Client: The target is a DUF4313 domain-containing protein from Corynebacterium.

Target sequence: MGNTDWNIPLNFYGKHFDLTVKVERYLDGGRIALQLTHLEDGWEECFTTLTVNSPDIFLEDEDRQVIVSHNVAKETLNAVIASGFLEPEPDAAVQMNMARVFVYSLTDKALEWVQGKLEDVPAV

Starting minibinder: SVVNFLRYQMPIRALPGEGARMLREVIKSDDEEARRVARELAERYGEHFKHYGLEDLREEILRVL

The predicted pose of the binder on its target:
Amino acid sequence: MGNTDWNIPLNFYGKHFDLTVKVERYLDGGRIALQLTHLEDGWEECFTTLTVNSPDIFLEDEDRQVIVSHNVAKETLNAVIASGFLEPEPDAAVQMNMARVFVYSLTDKALEWVQGKLEDVPAV
Amino acid sequence: SVVNFLRYQMPIRALPGEGARMLREVIKSDDEEARRVARELAERYGEHFKHYGLEDLREEILRVL
């Protein structure tokens, strides 16, 4: 159950990446924390941090909704959506200093997969 | 910054590694905001500290920060 990967193929500036989703929880608040990782010569390396922990942004459903970091490239976000991980339409757009961030919902399939992964993450 | 990591970026599983390392640096530091954040985390997340065997660190934070 928790052993499967969510694979996200990405072509980024002429290079191909086989990304996977790493699921954690933020300590402060317990929200879902997501990183996109890949193997580099057999080592797991972070490609980018997909989410940000912004407590000032209210989430109606913290089990399904994530705040996508403004540092995530459009091409990367499009690949995440194309993989079926996030619903294509954001739930909200929120201004955060000089950056606009978007709240996205996990798809039903992604939600089930993430919940399976969270069984391996300490709740406490 | 240390505050940004501890408050806004740190996953639970990083607590015993990078988290604890940064918390020990905060104890030595005069960064008042970082000290305040460390005290809050120790107060709120005692069960997480206990889970990772960090009770001594937690008690030190609460005593000196």

All structures and binding effects here are computed predictions, not measurements.

With Q9L+P11D, is predicted binding tightened or loosened? Binder Gln9 grazes target Tyr26, and loop residue Pro11 rests against target Glu24.

Consultant: Greatly loosened, by the look of it, with no reliable pose. Aspartate may repel target Glu24 and relax the loop, though Leu9 could contribute.

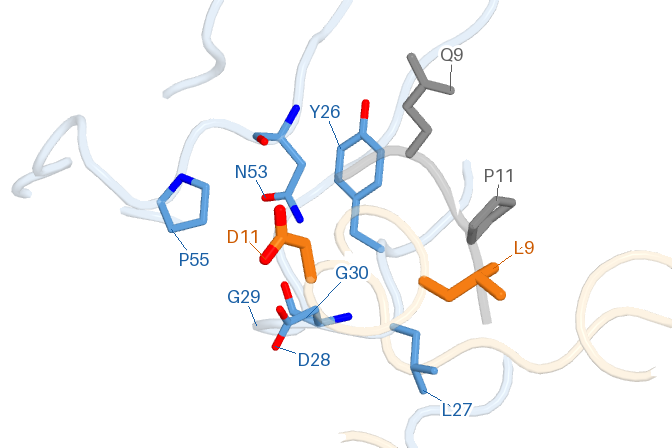
Q9L+P11D overlaid on the earlier pose near target Tyr26 and Asn53, with old side chains gray, new ones orange and target residues blue. Here and below, any dashes link polar atoms that lie close in one sampled model; only those that persist from model to model count as bonds in the text.

Client: Say what Y8R+I12L does to the interaction. Binder Tyr8 touches target Pro55; Ile12, in helix 2, hydrogen-bonds backbone to backbone with target Arg25 and packs against Arg25, Leu27 and Pro122.

Consultant: It loosens the predicted interaction. Arg8 bonds to target Asn53, Ser54 and Asp56, but Leu12, while keeping its backbone bond, packs only against Leu27. Binder Arg13 loses its Glu24 salt bridge and Val121 contact. The new polar bonds apparently cannot compensate.

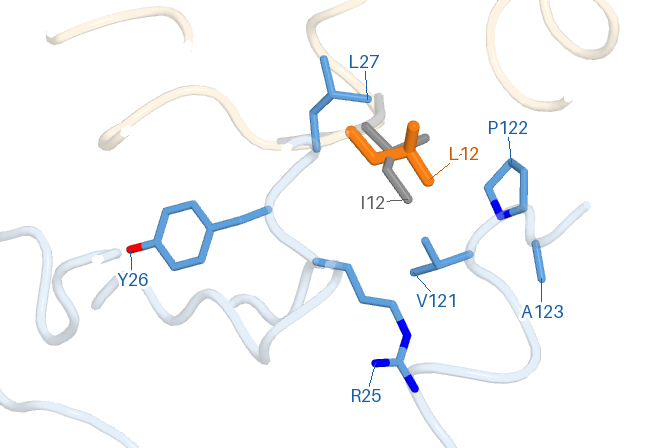
I12L beside target Arg25, Leu27 and Pro122.

Client: Give me a call on P11S+E47K: keep, cut, or indifferent? Binder Pro11 meets target Glu24, and Glu47, in helix 4, meets Val124.

Consultant: Cut; predicted binding worsens sharply, leaving no credible complex. Lost loop rigidity or the charge reversal could be responsible.

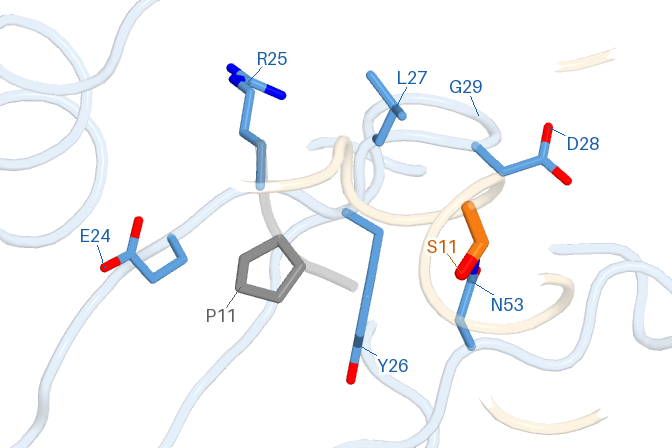
P11S overlaid on the earlier pose near target Glu24.

Client: Say we engineered in R13I+Y52L. Gain, loss, or no real change? Binder Arg13 salt-bridges target Glu24, bonds to Asp120's backbone and touches Val121 and Pro122; Tyr52 skims Pro122.

Consultant: A predicted loss. Ile13 touches only target Glu24, Leu52 has no stable contact, and binder Ile12 leaves Pro122. The shorter side chains probably release the target's tail.

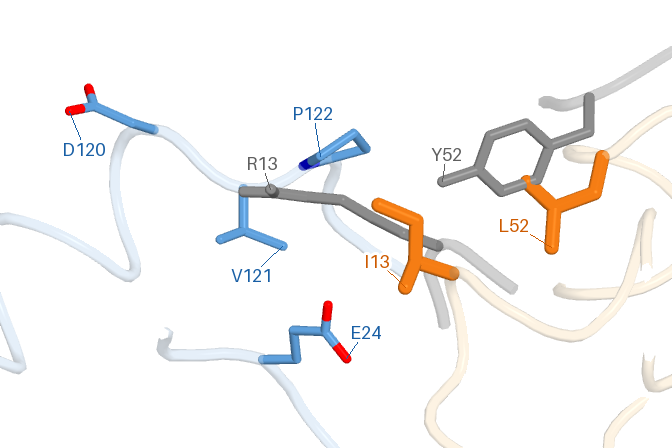
R13I+Y52L beside target Glu24, Asp120 and Pro122.

Client: Tell me whether I12L+L41P affects binding. Binder Ile12 and Leu41, in helix 3, both touch target Leu27; Leu41 also meets Asp28.

Consultant: It seems to: predicted binding weakens drastically, without a trustworthy pose. Leu12 still docks in round 2, so I suspect proline disrupts helix 3.

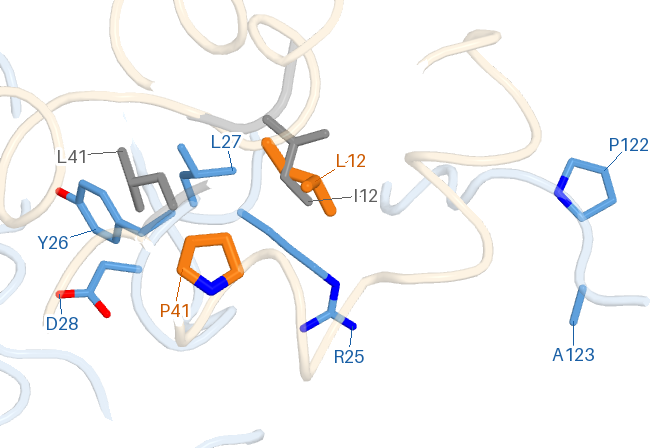
I12L+L41P beside target Leu27, Asp28 and Pro122.

Client: Is binding preserved in the R7Y+I12K variant? Binder Arg7, in helix 1, salt-bridges target Asp28; Ile12 lies against Leu27 and Pro122.

Consultant: No, it's predicted to fall steeply, with no settled pose. Tyrosine cannot form that salt bridge, and lysine likely puts charge against a greasy patch.

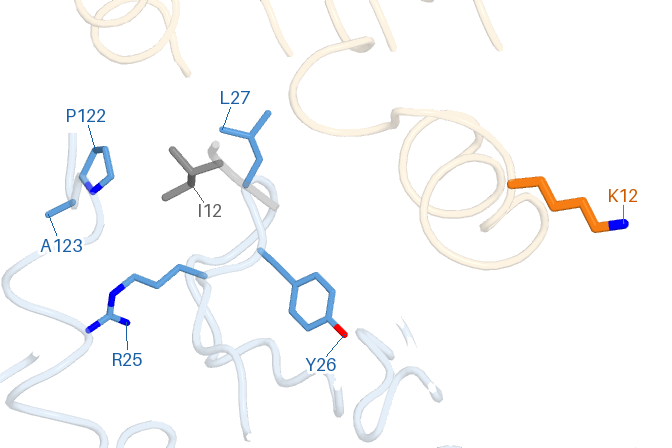
I12K overlaid on the earlier pose near target Leu27 and Pro122.

Client: With M10F+I12D, is binding tightened or loosened? Binder Met10 packs against target Leu27 and pairs with its backbone, as Ile12 does with Arg25.

Consultant: Much loosened in the prediction, which finds no convincing pose. Burying aspartate is probably costly, and phenylalanine may crowd the loop.

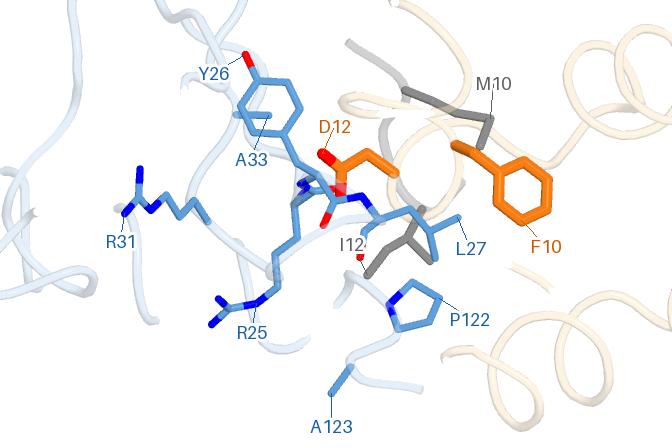
M10F+I12D overlaid on the earlier pose near target Arg25 and Leu27.

Client: Say what I12V+H48Q does to the interaction. Binder Ile12 contacts target Arg25, Leu27 and Pro122; His48, in helix 4, touches Leu27 and Val124 and bonds to Ala123's backbone.

Consultant: It tightens the predicted interaction, and this becomes the template. Val12 keeps the backbone bond and packs against target Leu27, Pro122 and Val124. Gln48 retains Leu27 and Ala123 but releases Val124. Binder Tyr45 gains target Val124, and Tyr52 gains Pro122. The tail may settle closer, though neither mutation can be credited alone.

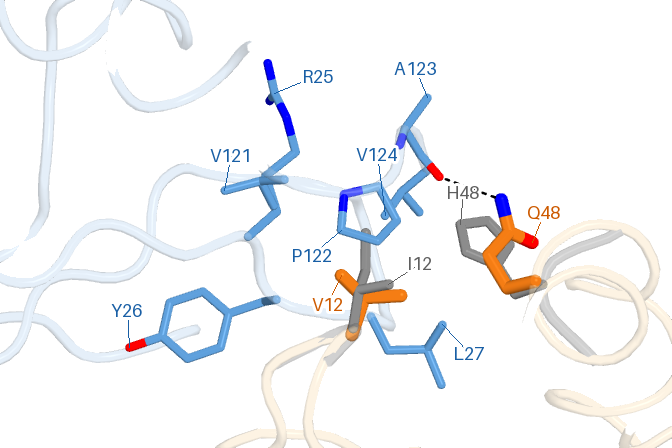
I12V+H48Q beside target Leu27, Pro122, Ala123 and Val124.

Client: Your call on R7N+V12F: keep, cut, or indifferent? The template's Arg7 bonds to target Asp28 and Asn53; Val12 nestles among Leu27, Pro122 and Val124.

Consultant: Cut; predicted binding is far worse, with no dependable pose. Phenylalanine may overfill that space, while asparagine forfeits the salt bridge.

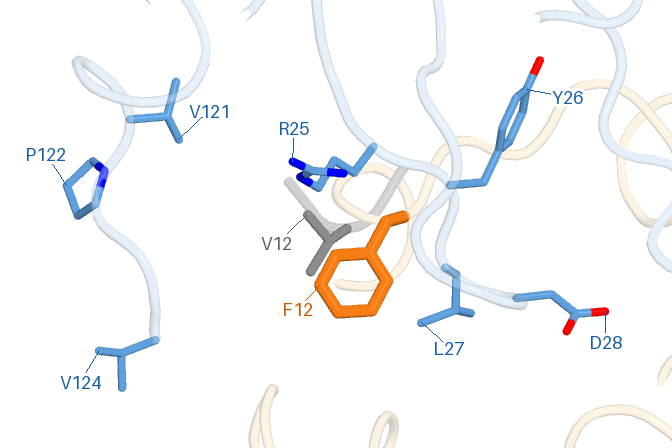
V12F beside target Leu27, Pro122 and Val124.

Client: Say we introduce P11I+Q48M. Gain, loss, or no real change? Binder Pro11 touches target Glu24; Gln48 touches Leu27 and bonds to Ala123's backbone.

Consultant: A large predicted loss, with docking unresolved. Methionine cannot replace glutamine's side-chain hydrogen bonding, and isoleucine may reshape the loop.

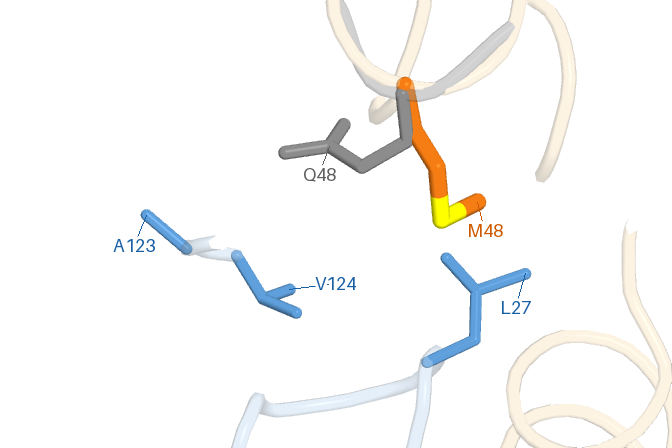
Q48M overlaid on the earlier pose near target Leu27 and Ala123.

Client: Does R13K+Y45R affect binding? Binder Arg13 bonds to target Glu24 and Asp120; loop residue Tyr45 covers Leu27, Asp28 and Val124, hydrogen-bonding to Asp28 and Gly29.

Consultant: It seems to: predicted binding weakens severely, and no firm pose emerges. Lysine keeps the charge with less reach, while arginine may replace the ring's packing poorly.

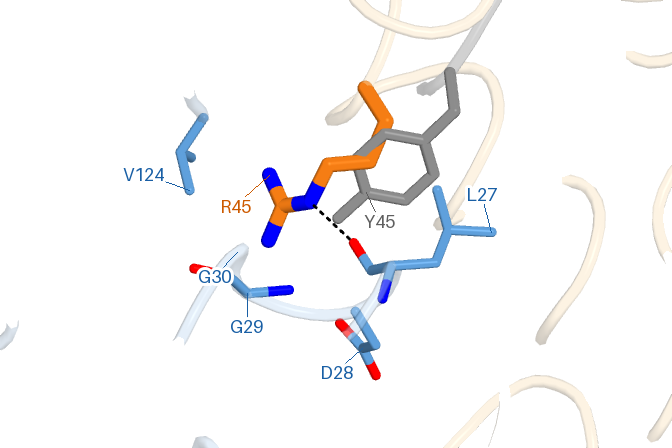
Y45R beside target Leu27, Asp28, Gly29 and Val124.

Client: Is binding preserved with R7Q+L15P? Binder Arg7 salt-bridges target Asp28; Leu15, in helix 2, just brushes Leu27.

Consultant: No, it's greatly reduced in the prediction, with no clear placement. Proline may distort the helix carrying Val12 and Arg13, and glutamine removes a charge.

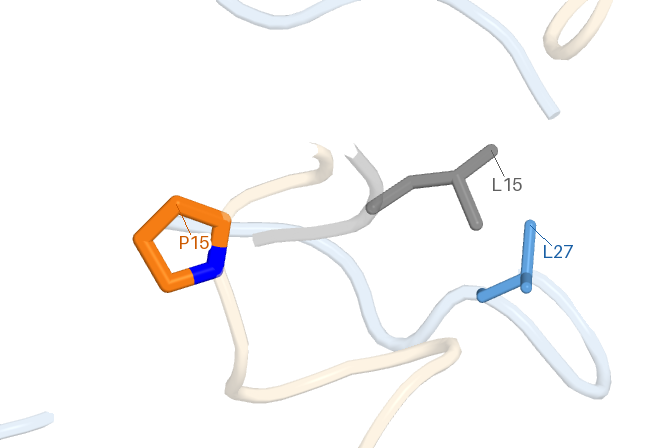
L15P overlaid on the earlier pose near target Leu27.

Client: With R13W+L15F, tightened or loosened? Binder Arg13 links target Glu24 and Asp120, while Leu15 grazes Leu27.

Consultant: Heavily loosened, by the look of the prediction, which lacks a reliable pose. Two bulky rings may crowd the interface and sacrifice arginine's polar bonds.

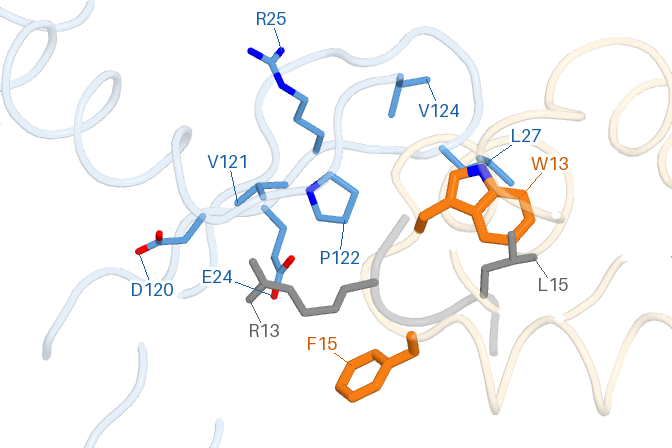
R13W+L15F overlaid on the earlier pose near target Glu24, Leu27 and Asp120.

Client: Say what L41V+Y52F does to the interaction. Binder Leu41 packs against target Leu27 and Asp28, and Tyr52, in helix 4, against Pro122.

Consultant: It tightens the predicted interaction, giving a new template. Yet Val41 only skims target Leu27, and Phe52 only skims Pro122. Binder Tyr8 and Gln9 gain hydrogen bonds to target Asn53 as Arg7 loses its own; Met10 loses its Leu27 packing, and Arg13 its salt bridge. The binder may reseat, but these contacts don't clearly explain the gain.

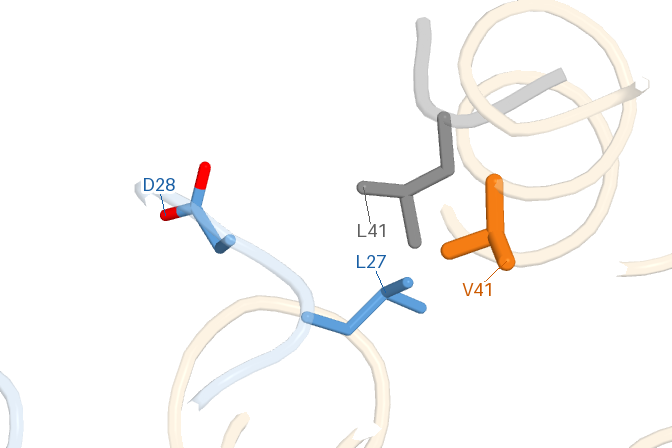
L41V beside target Leu27 and Asp28.

Client: Keep, cut, or indifferent on M10E+Q48M? Binder Met10 pairs with target Leu27's backbone; Gln48 contacts Leu27 and Ala123.

Consultant: Cut; predicted binding drops sharply, with no credible pose. Glutamate may be unwelcome near target Leu27 and Asp28, and Met48 again lacks a polar tip.

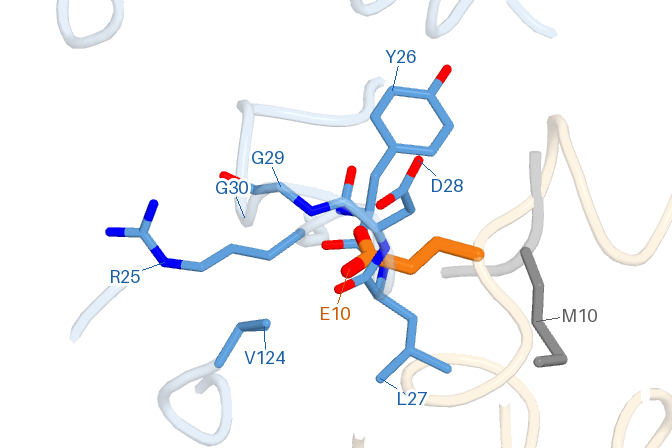
M10E overlaid on the earlier pose near target Leu27 and Asp28.

Client: Say we make Q9Y+P11G. Gain, loss, or no real change? Binder Gln9 now touches target Asn53 and bonds to its backbone; Pro11 meets Glu24.

Consultant: A large predicted loss, with no trustworthy complex. Tyrosine may break the Asn53 bond, and glycine may slacken the loop. Every Pro11 replacement fares badly, though always alongside another mutation.

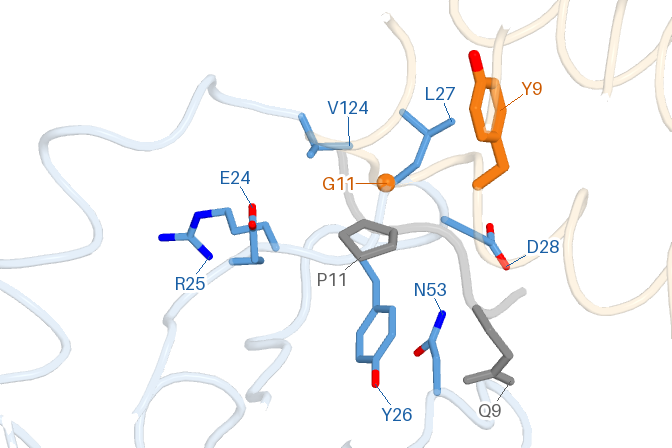
Q9Y+P11G overlaid on the earlier pose near target Glu24 and Asn53.

Client: Which design comes out best?

Consultant: The round 14 template, carrying I12V+L41V+H48Q+Y52F. It has a confident modelled interface and is predicted to bind far better than the start.

Final sequence: SVVNFLRYQMPVRALPGEGARMLREVIKSDDEEARRVAREVAERYGEQFKHFGLEDLREEILRVL

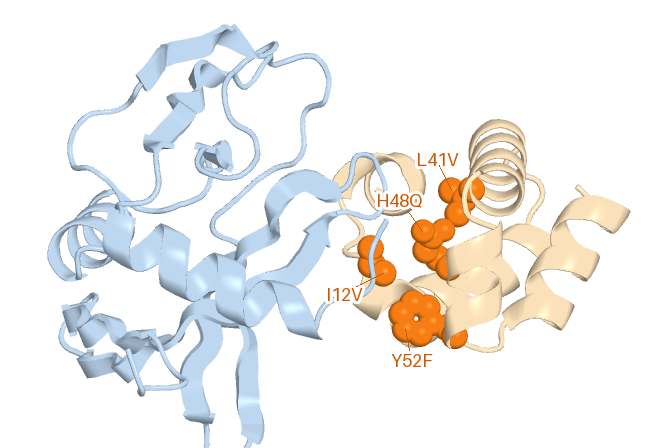
The final complex, with target pale blue, binder pale orange and changed side chains as orange spheres.

Client: What does this target want from a binder?

Consultant: The predictions favor backbone pairing from binder Met10 and Val12 to target Leu27 and Arg25, with rigid Pro11 between them. Position 12 suits a small, branched hydrophobic side chain against target Leu27, Pro122 and Val124.

Around that core, they favor long, polar Arg13 reaching target Asp120's backbone, aromatic Tyr45 covering Leu27 and bonding to Asp28, and polar Gln48 bonding to Ala123. Binder Tyr8 and Gln9 hold target Asn53, His51 touches Pro122, and hydrophobic Val41 and Phe52 sit at the margins.

They disfavor charge or bulk at binder position 12, acids at 10 or 11, new helical prolines, and replacing Arg7, Pro11 or Arg13. Since every mutation comes paired, each of these preferences is an inference.